# Substitutions in a minibinder against UPF0122 protein H9728_03845

The target was UPF0122 protein H9728_03845 from *Candidatus* Borkfalkia.

Target sequence: MRTDEKNLEYLRLLDAYGGLLTGRQKDVCELYYMYDLSLTEIAEQKGISKQSVSDTLAKSRALMDEYEAKLRHVALNREADLKYSEMLTRTLRALENMKAAHPDLASEIDRIISLMQIGEEPHPVH

Starting binder: MSPEEIRRRIAEKRRQLAEVEAAARELGLERVARQAGRQRRVFEALERHPRLHSLFPLLANKLEFVFRLAVREVERARRRRARQ

The two are predicted to dock like this:
Amino acid sequence: MRTDEKNLEYLRLLDAYGGLLTGRQKDVCELYYMYDLSLTEIAEQKGISKQSVSDTLAKSRALMDEYEAKLRHVALNREADLKYSEMLTRTLRALENMKAAHPDLASEIDRIISLMQIGEEPHPVH
Amino acid sequence: MSPEEIRRRIAEKRRQLAEVEAAARELGLERVARQAGRQRRVFEALERHPRLHSLFPLLANKLEFVFRLAVREVERARRRRARQ
Repeated sequence: MRTDEKNLEYLRLLDAYGGLLTGRQKDVCELYYMYDLSLTEIAEQKGISKQSVSDTLAKSRALMDEYEAKLRHVALNREADLKYSEMLTRTLRALENMKAAHPDLASEIDRIISLMQIGEEPHPVH
Repeated sequence: MSPEEIRRRIAEKRRQLAEVEAAARELGLERVARQAGRQRRVFEALERHPRLHSLFPLLANKLEFVFRLAVREVERARRRRARQ
């Protein structure tokens, strides 16, 4: 039985690498991971055996795992998101410390915070 | 890093952001131009207040990712225009 976390990982991998799969592989993966059909339901819909569906999913997972192992696209995006969040936290903390140290500059420091849009920063995409 | 080097780096970053801001506006990339302009104003505030210069490494590091995205968007738009 698959878990919700593992399904989400393969959905992310399918989004990243689905264009490198064959049309049949992509279709079967979408029905399974995106639309949550059972192997039996997919087999009926595609007019193939349940074993063929299972084999197609296994090969598709192996290919997507291989692509991610070599390219690390999904892992690097998640690392970038975490580093960006940590960087924002450290920056805000430093600005608040500076405000405490220089109360006469508090309004200018608040302006810097506003200009940086720390609460509205765009999600890193690269 | 010496105080003089920090001042020089702050002024350089401000100028780079002003150039990206102007290029983005010329190319119609208004969102990119506004973001670059906000960053430019951060470094202008640092130039006005030397007591805040110790923040430069952190602010430059935090803004570097956004700056690189802005440069890439400008370059991408120039390539599209050149192909027309």

All structures and binding outcomes here were computed, and none was measured.

## Arg38→His, Val42→Trp and Arg51→Lys

In the starting binder, Arg38 and Val42 on helix 2 both touched target Leu115, and Arg38 hydrogen-bonded to target Gln117. On helix 3, Arg51 formed a salt bridge with target Asp104 and touched Leu105.

Replacing all three was predicted to be damaging. The variant could not be placed reliably on the target, so contacts offered no explanation, though tryptophan may have been too bulky. The starting design remained the template, the best design so far and the basis for the next comparison.

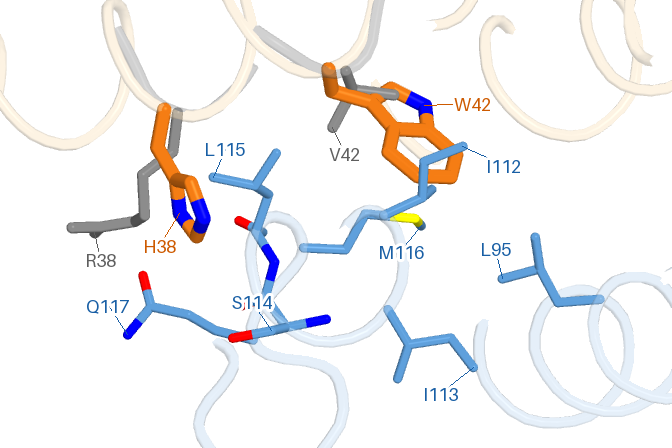
Val42→Trp and Arg38→His overlaid on the template's pose near target Ile112, Leu115 and Gln117, with old side chains gray, new ones orange and target residues blue. Only one of the repeated predictions is pictured each time, with dashes for its possible hydrogen bonds; a bond that most other predictions lack is treated as absent in the text.

## Lys62→Val

Lys62, on binder helix 3, lay against target Met87 and Met116. Valine here was predicted to be advantageous and joined the template.

It kept both methionine contacts and added target Tyr84, Leu88 and Thr91, while binder Leu55 reached target Leu95. This largely nonpolar patch probably suited a compact hydrophobic side chain better than a long, charged one.

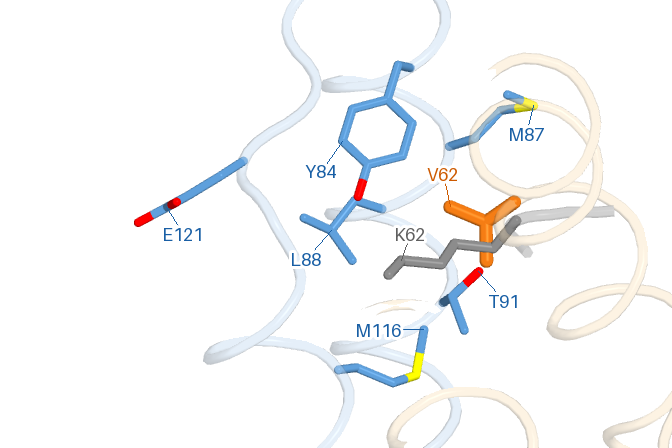
Lys62→Val among target Tyr84, Met87, Leu88, Thr91 and Met116.

## Arg48→Trp, His49→Lys and Val62→Tyr

Binder Arg48, on helix 2, paired with target Glu108 while sitting near the like-charged Arg111. The binder's loop residue His49 also touched Glu108, and Val62 occupied its nonpolar patch.

The prediction for this combination was damaging, and it was dropped. Trp48 made no lasting contact, while Lys49 stayed against Glu108. Tyr62 hydrogen-bonded to target Tyr84 but lost Thr91. Its ring may have fitted less well than valine, but the three effects could not be separated.

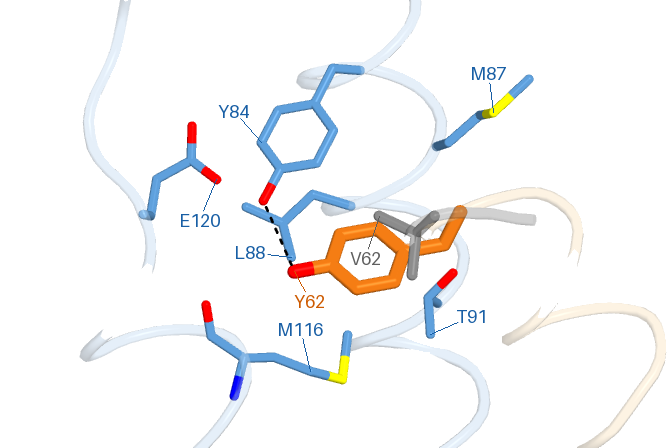
Val62→Tyr beside target Tyr84, Met87, Leu88 and Thr91.

## Arg38→Ala

In the current template, Arg38 rested on target Leu115 and Ile118. Trimming it to alanine was predicted to be advantageous, and the substitution was kept.

Ala38 held the same contacts, and binder Val42 now reached target Ile112. A small, uncharged side chain plausibly let helix 2 settle more comfortably against these hydrophobic residues.

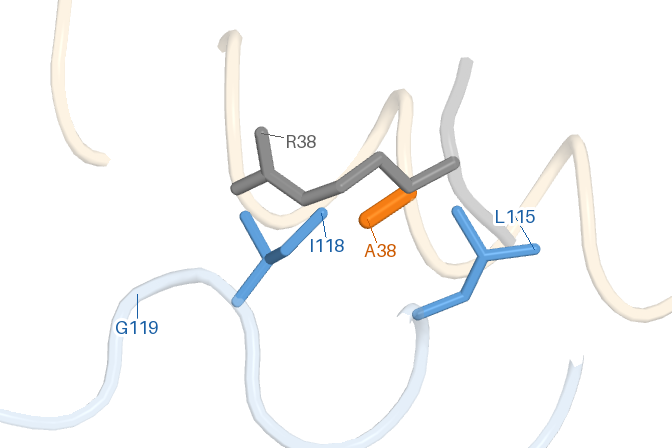
Arg38→Ala with target Leu115, Ile118 and Gly119.

## Arg72→Ser

Arg72, farther along binder helix 3, only grazed target Asn77. Serine was predicted to be tolerated, with no clear gain, so the template stayed unchanged.

Ser72 had no stable partner, and binder Phe65 lost touch with target Ala80. Position 72 seemed too peripheral to matter much.

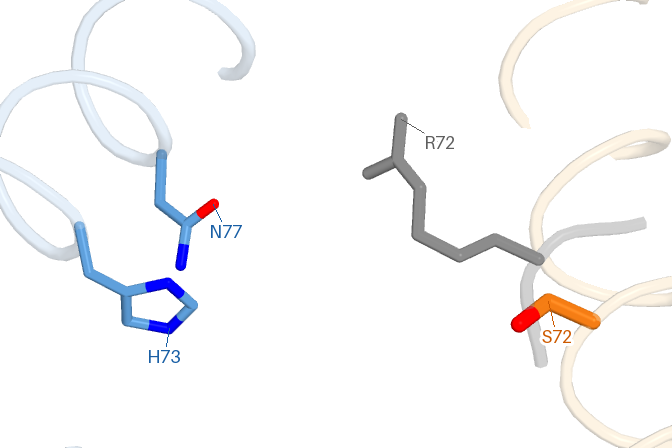
Arg72→Ser near target His73 and Asn77.

## Gln39→Trp and Leu52→Ser

Gln39 on binder helix 2 had no regular contact with the target, whereas Leu52 on helix 3 nestled against target Leu105 and Ile109.

This pair was predicted to be severely damaging and was discarded. No dependable binding pose emerged. Swapping a hydrophobic anchor for a small polar serine was a likely cause, although the tryptophan could also have contributed.

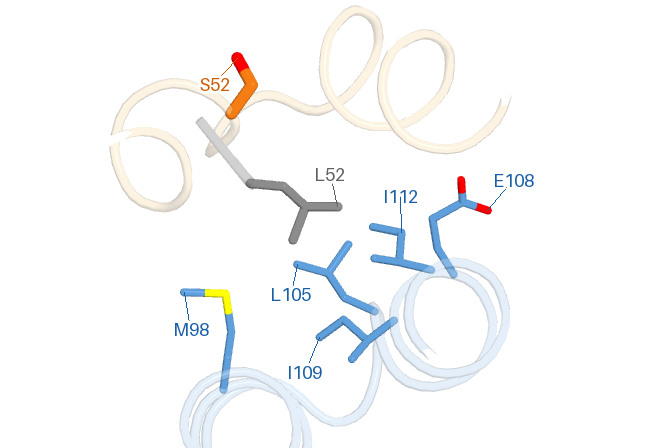
Leu52→Ser overlaid on the template's pose, with target Met98, Leu105, Ile109 and Ile112.

## Arg76→Lys

Arg76 on binder helix 3 did not consistently touch the target. The prediction marked lysine as tolerated and essentially neutral, and the template kept arginine.

Lys76 likewise found no partner, as might be expected of a conservative swap outside the interface. A hydrogen bond appeared between binder Gln35 and the backbone of target Gly119, without evident benefit.

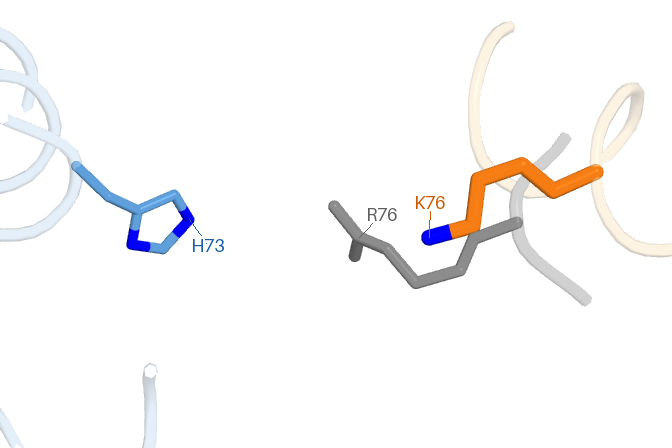
Arg76→Lys with target His73.

## Leu59→Ile and Phe65→Tyr

On binder helix 3, Leu59 contacted target Thr91 and Met116, and Phe65 lay against target Ala80 and Tyr84. Together, the substitutions were predicted to be advantageous, and both entered the template.

Tyr65 preserved the ring's packing and added a hydrogen bond to target Asp81. Ile59 kept Met116, which binder Leu63 now touched too, but positions 59 and 62 lost Thr91. The new hydroxyl was an appealing explanation, though this variant did not isolate it.

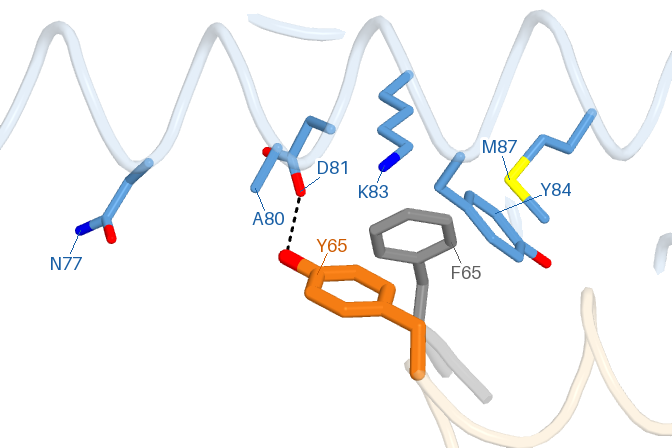
Phe65→Tyr beside target Ala80, Asp81 and Tyr84.

## Ala38→Tyr, Arg48→Asp and Asn61→Met

Binder Ala38 touched target Leu115 and Ile118, Arg48 paired with target Glu108, and Asn61 on helix 3 met target Met87. Changing them together was predicted to be damaging, so the template stood.

Tyr38 and Met61 kept the same partners, while Asp48 lost contact. An acid near Glu108 may have been unfavorable, and tyrosine may have undone the benefit of a small residue at position 38.

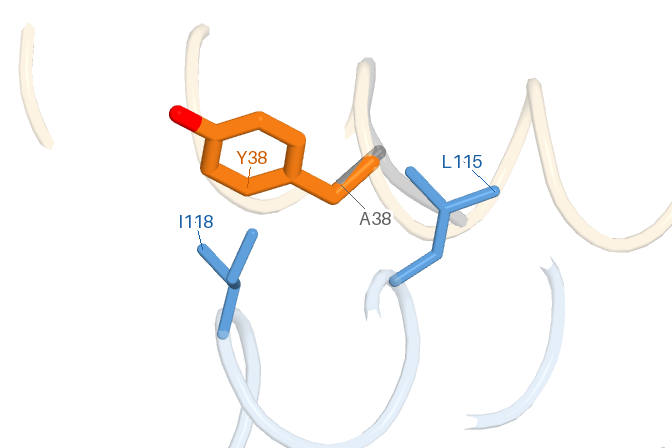
Ala38→Tyr near target Leu115 and Ile118, with the template overlaid on the variant's pose.

## Gln35→Phe, Ala45→Arg and Ser54→Glu

On binder helix 2, Gln35 touched target Gly119, and Ala45 sat against target Glu108 and Ile112. Ser54 on helix 3 just brushed target Met98.

This variant came out as damaging in the prediction and was set aside. Phe35 lost contact, while Glu54 leaned on Met98. Arg45 took over the Glu108 salt bridge from binder Arg48, but also came close to target Arg111. The bridge had merely moved, and pressing two positive side chains together may have carried a cost.

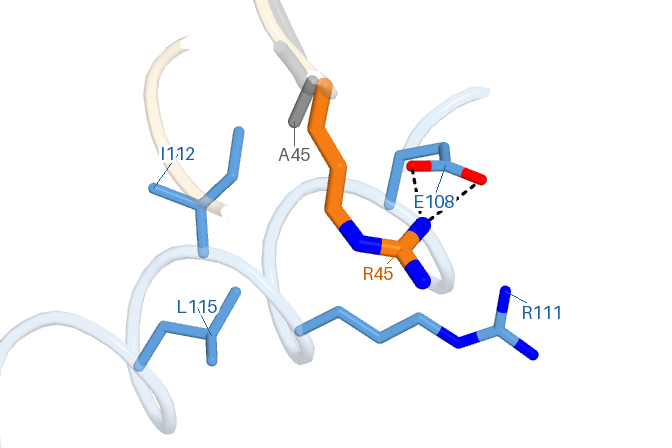
Ala45→Arg among target Glu108, Arg111, Ile112 and Leu115.

## Val42→Ile

Binder Val42 rested against target Leu115. Isoleucine was predicted to be tolerated, leaving things about level, and was not adopted.

The larger side chain also reached target Ile112 and Met116, but binder Ile59 and Leu63 lost their hold on Met116. Packing appeared to have been redistributed with little net gain.

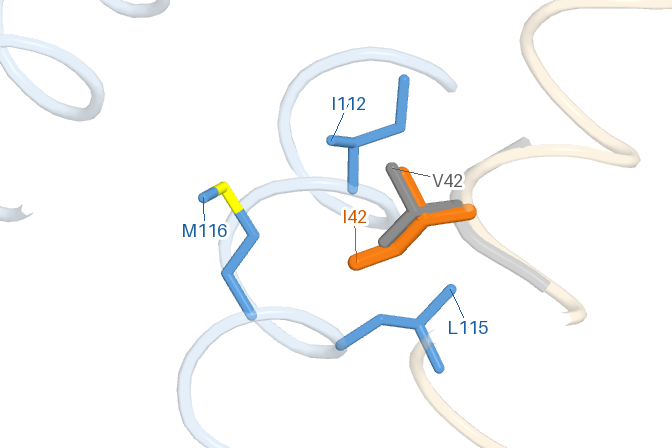
Val42→Ile with target Ile112, Leu115 and Met116.

## Ala45→Ile, Ser54→Met and Val66→Pro

Binder Ala45 contacted target Glu108 and Ile112, Ser54 skimmed target Met98, and Val66 on helix 3 touched target Tyr84. The trio was predicted to be advantageous, and this variant became the template.

Ile45 packed against target Arg111 and Ile112, Met54 reached target His102, and Pro66 stayed on Tyr84. Binder Gln35 gained a hydrogen bond to target Glu120, and Val62 regained target Thr91. Added nonpolar packing may have outweighed the losses, which included the Arg48 salt bridge. Proline usually strains a helix, and nothing showed whether it helped here or was simply carried along.

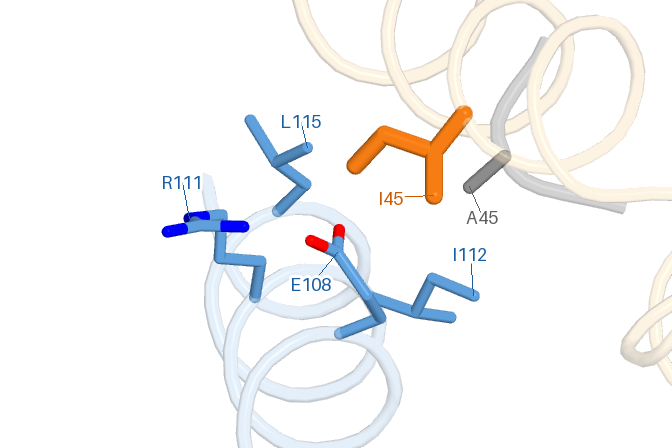
Ala45→Ile among target Glu108, Arg111, Ile112 and Leu115.

## Leu55→Val and Ile59→Gln

On binder helix 3, Leu55 lay against target Leu95 and Met98, and Ile59 against target Met116. The two substitutions were predicted to be damaging together, and neither was kept.

Both new residues retained their partners, but binder Leu58 and Val62 lost target Thr91, and Leu63 lost Met116. Shortening one side chain and making another polar probably loosened this hydrophobic face.

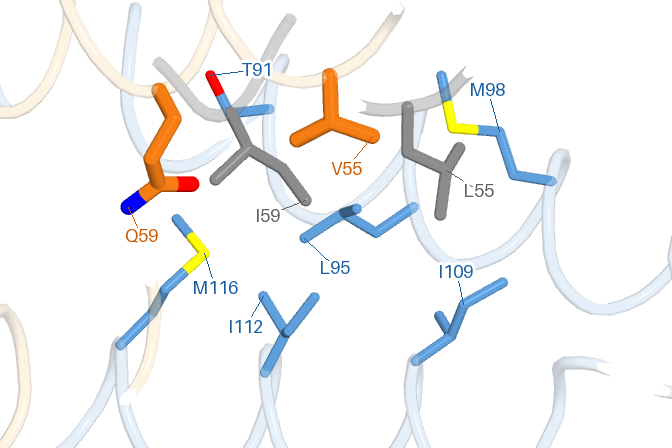
Leu55→Val and Ile59→Gln with target Thr91, Leu95, Met98 and Met116.

## Asn61→Ile and Tyr65→Phe

Binder Asn61 now made only glancing contact with target Met87. Tyr65 sat against target Ala80, Asp81 and Tyr84, hydrogen-bonding to Asp81. A damaging effect was predicted for the pair, leaving the template as it was.

Ile61 remained marginal, while Phe65 kept Ala80 and Tyr84 but lost Asp81. That again suggested a role for the tyrosine hydroxyl, although an effect of Ile61 could not be excluded.

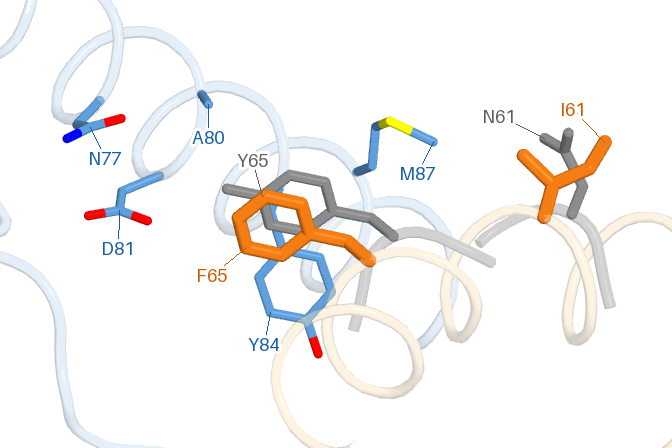
Tyr65→Phe and Asn61→Ile near target Ala80, Asp81, Tyr84 and Met87.

## Tyr65→Leu

This variant changed only binder Tyr65, with its ring packing and its hydrogen bond to target Asp81. Leucine was predicted to be damaging and was not carried forward.

Leu65 made no persistent contact with the target. Hydrophobicity alone was apparently insufficient at a position that seemed to need tyrosine's reach and polar tip.

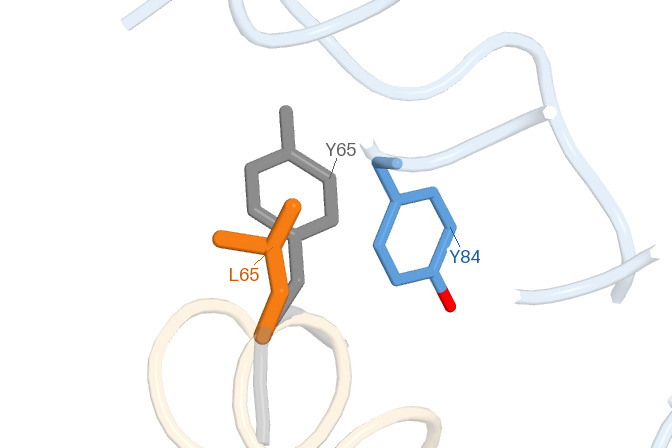
Tyr65→Leu near target Tyr84, with the template overlaid on the variant's pose.

## Leu46→Tyr and Arg51→Gln

Leu46 on binder helix 2 lightly touched target Ile112, while Arg51 paired with target Asp104 and lay on Leu105. The combination was predicted to be damaging, and the template was retained.

Tyr46 packed against Ile112, and Gln51 kept Leu105 but could not form the salt bridge. Losing that charge pair was a plausible cause, though the bulkier tyrosine may have shared the blame.

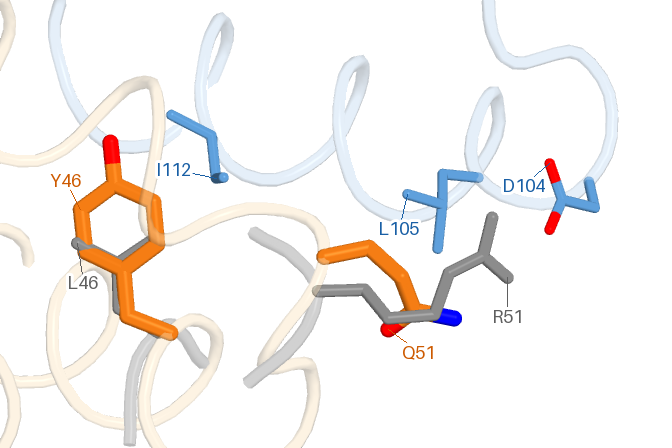
Arg51→Gln and Leu46→Tyr near target Asp104, Leu105 and Ile112, with the template overlaid on the variant's pose.

## The top-ranked design

The best variant carried Arg38→Ala, Ala45→Ile, Ser54→Met, Leu59→Ile, Lys62→Val, Phe65→Tyr and Val66→Pro. Together they were predicted to be strongly advantageous over the start, with a confidently modelled interface.

Final binder: MSPEEIRRRIAEKRRQLAEVEAAARELGLERVARQAGAQRRVFEILERHPRLHMLFPLIANVLEYPFRLAVREVERARRRRARQ

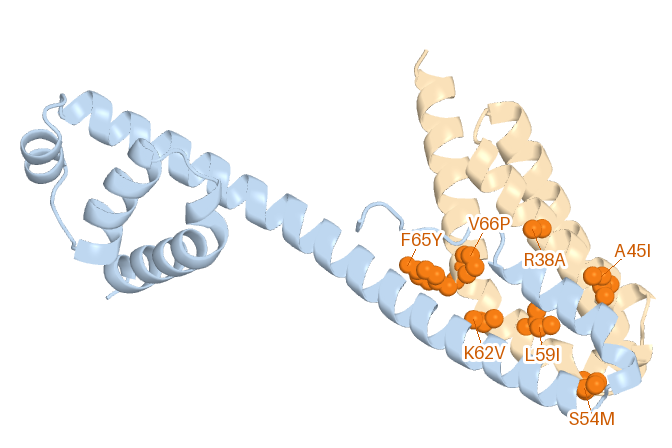
The final complex, with the target pale blue, the binder pale orange and side chains that differ from the start as orange spheres.

## What this target wants from a binder

The predictions favored a hydrophobic face spread over two binder helices. On helix 2, a small Ala38, valine or isoleucine at 42, and Ile45 covered target Ile112, Leu115 and Ile118. On helix 3, Leu52, Leu55, Ile59 and Leu63 met target Leu95, Met98, Leu105, Ile109 and Met116, while a compact Val62 fitted among target Tyr84, Met87, Leu88 and Thr91. Of the retained substitutions, only those at 38 and 62 were introduced on their own.

Around that face, the predictions favored tyrosine at binder position 65, packing against target Tyr84 and hydrogen-bonding to Asp81, and arginine at 51, opposite target Asp104.

They disfavored leucine at binder position 65 and lysine at 62. With less certainty, because the changes came in groups, they also argued against large rings at 38, 42 or 62, polar residues at 52 or 59, and arginine at 45 beside target Arg111.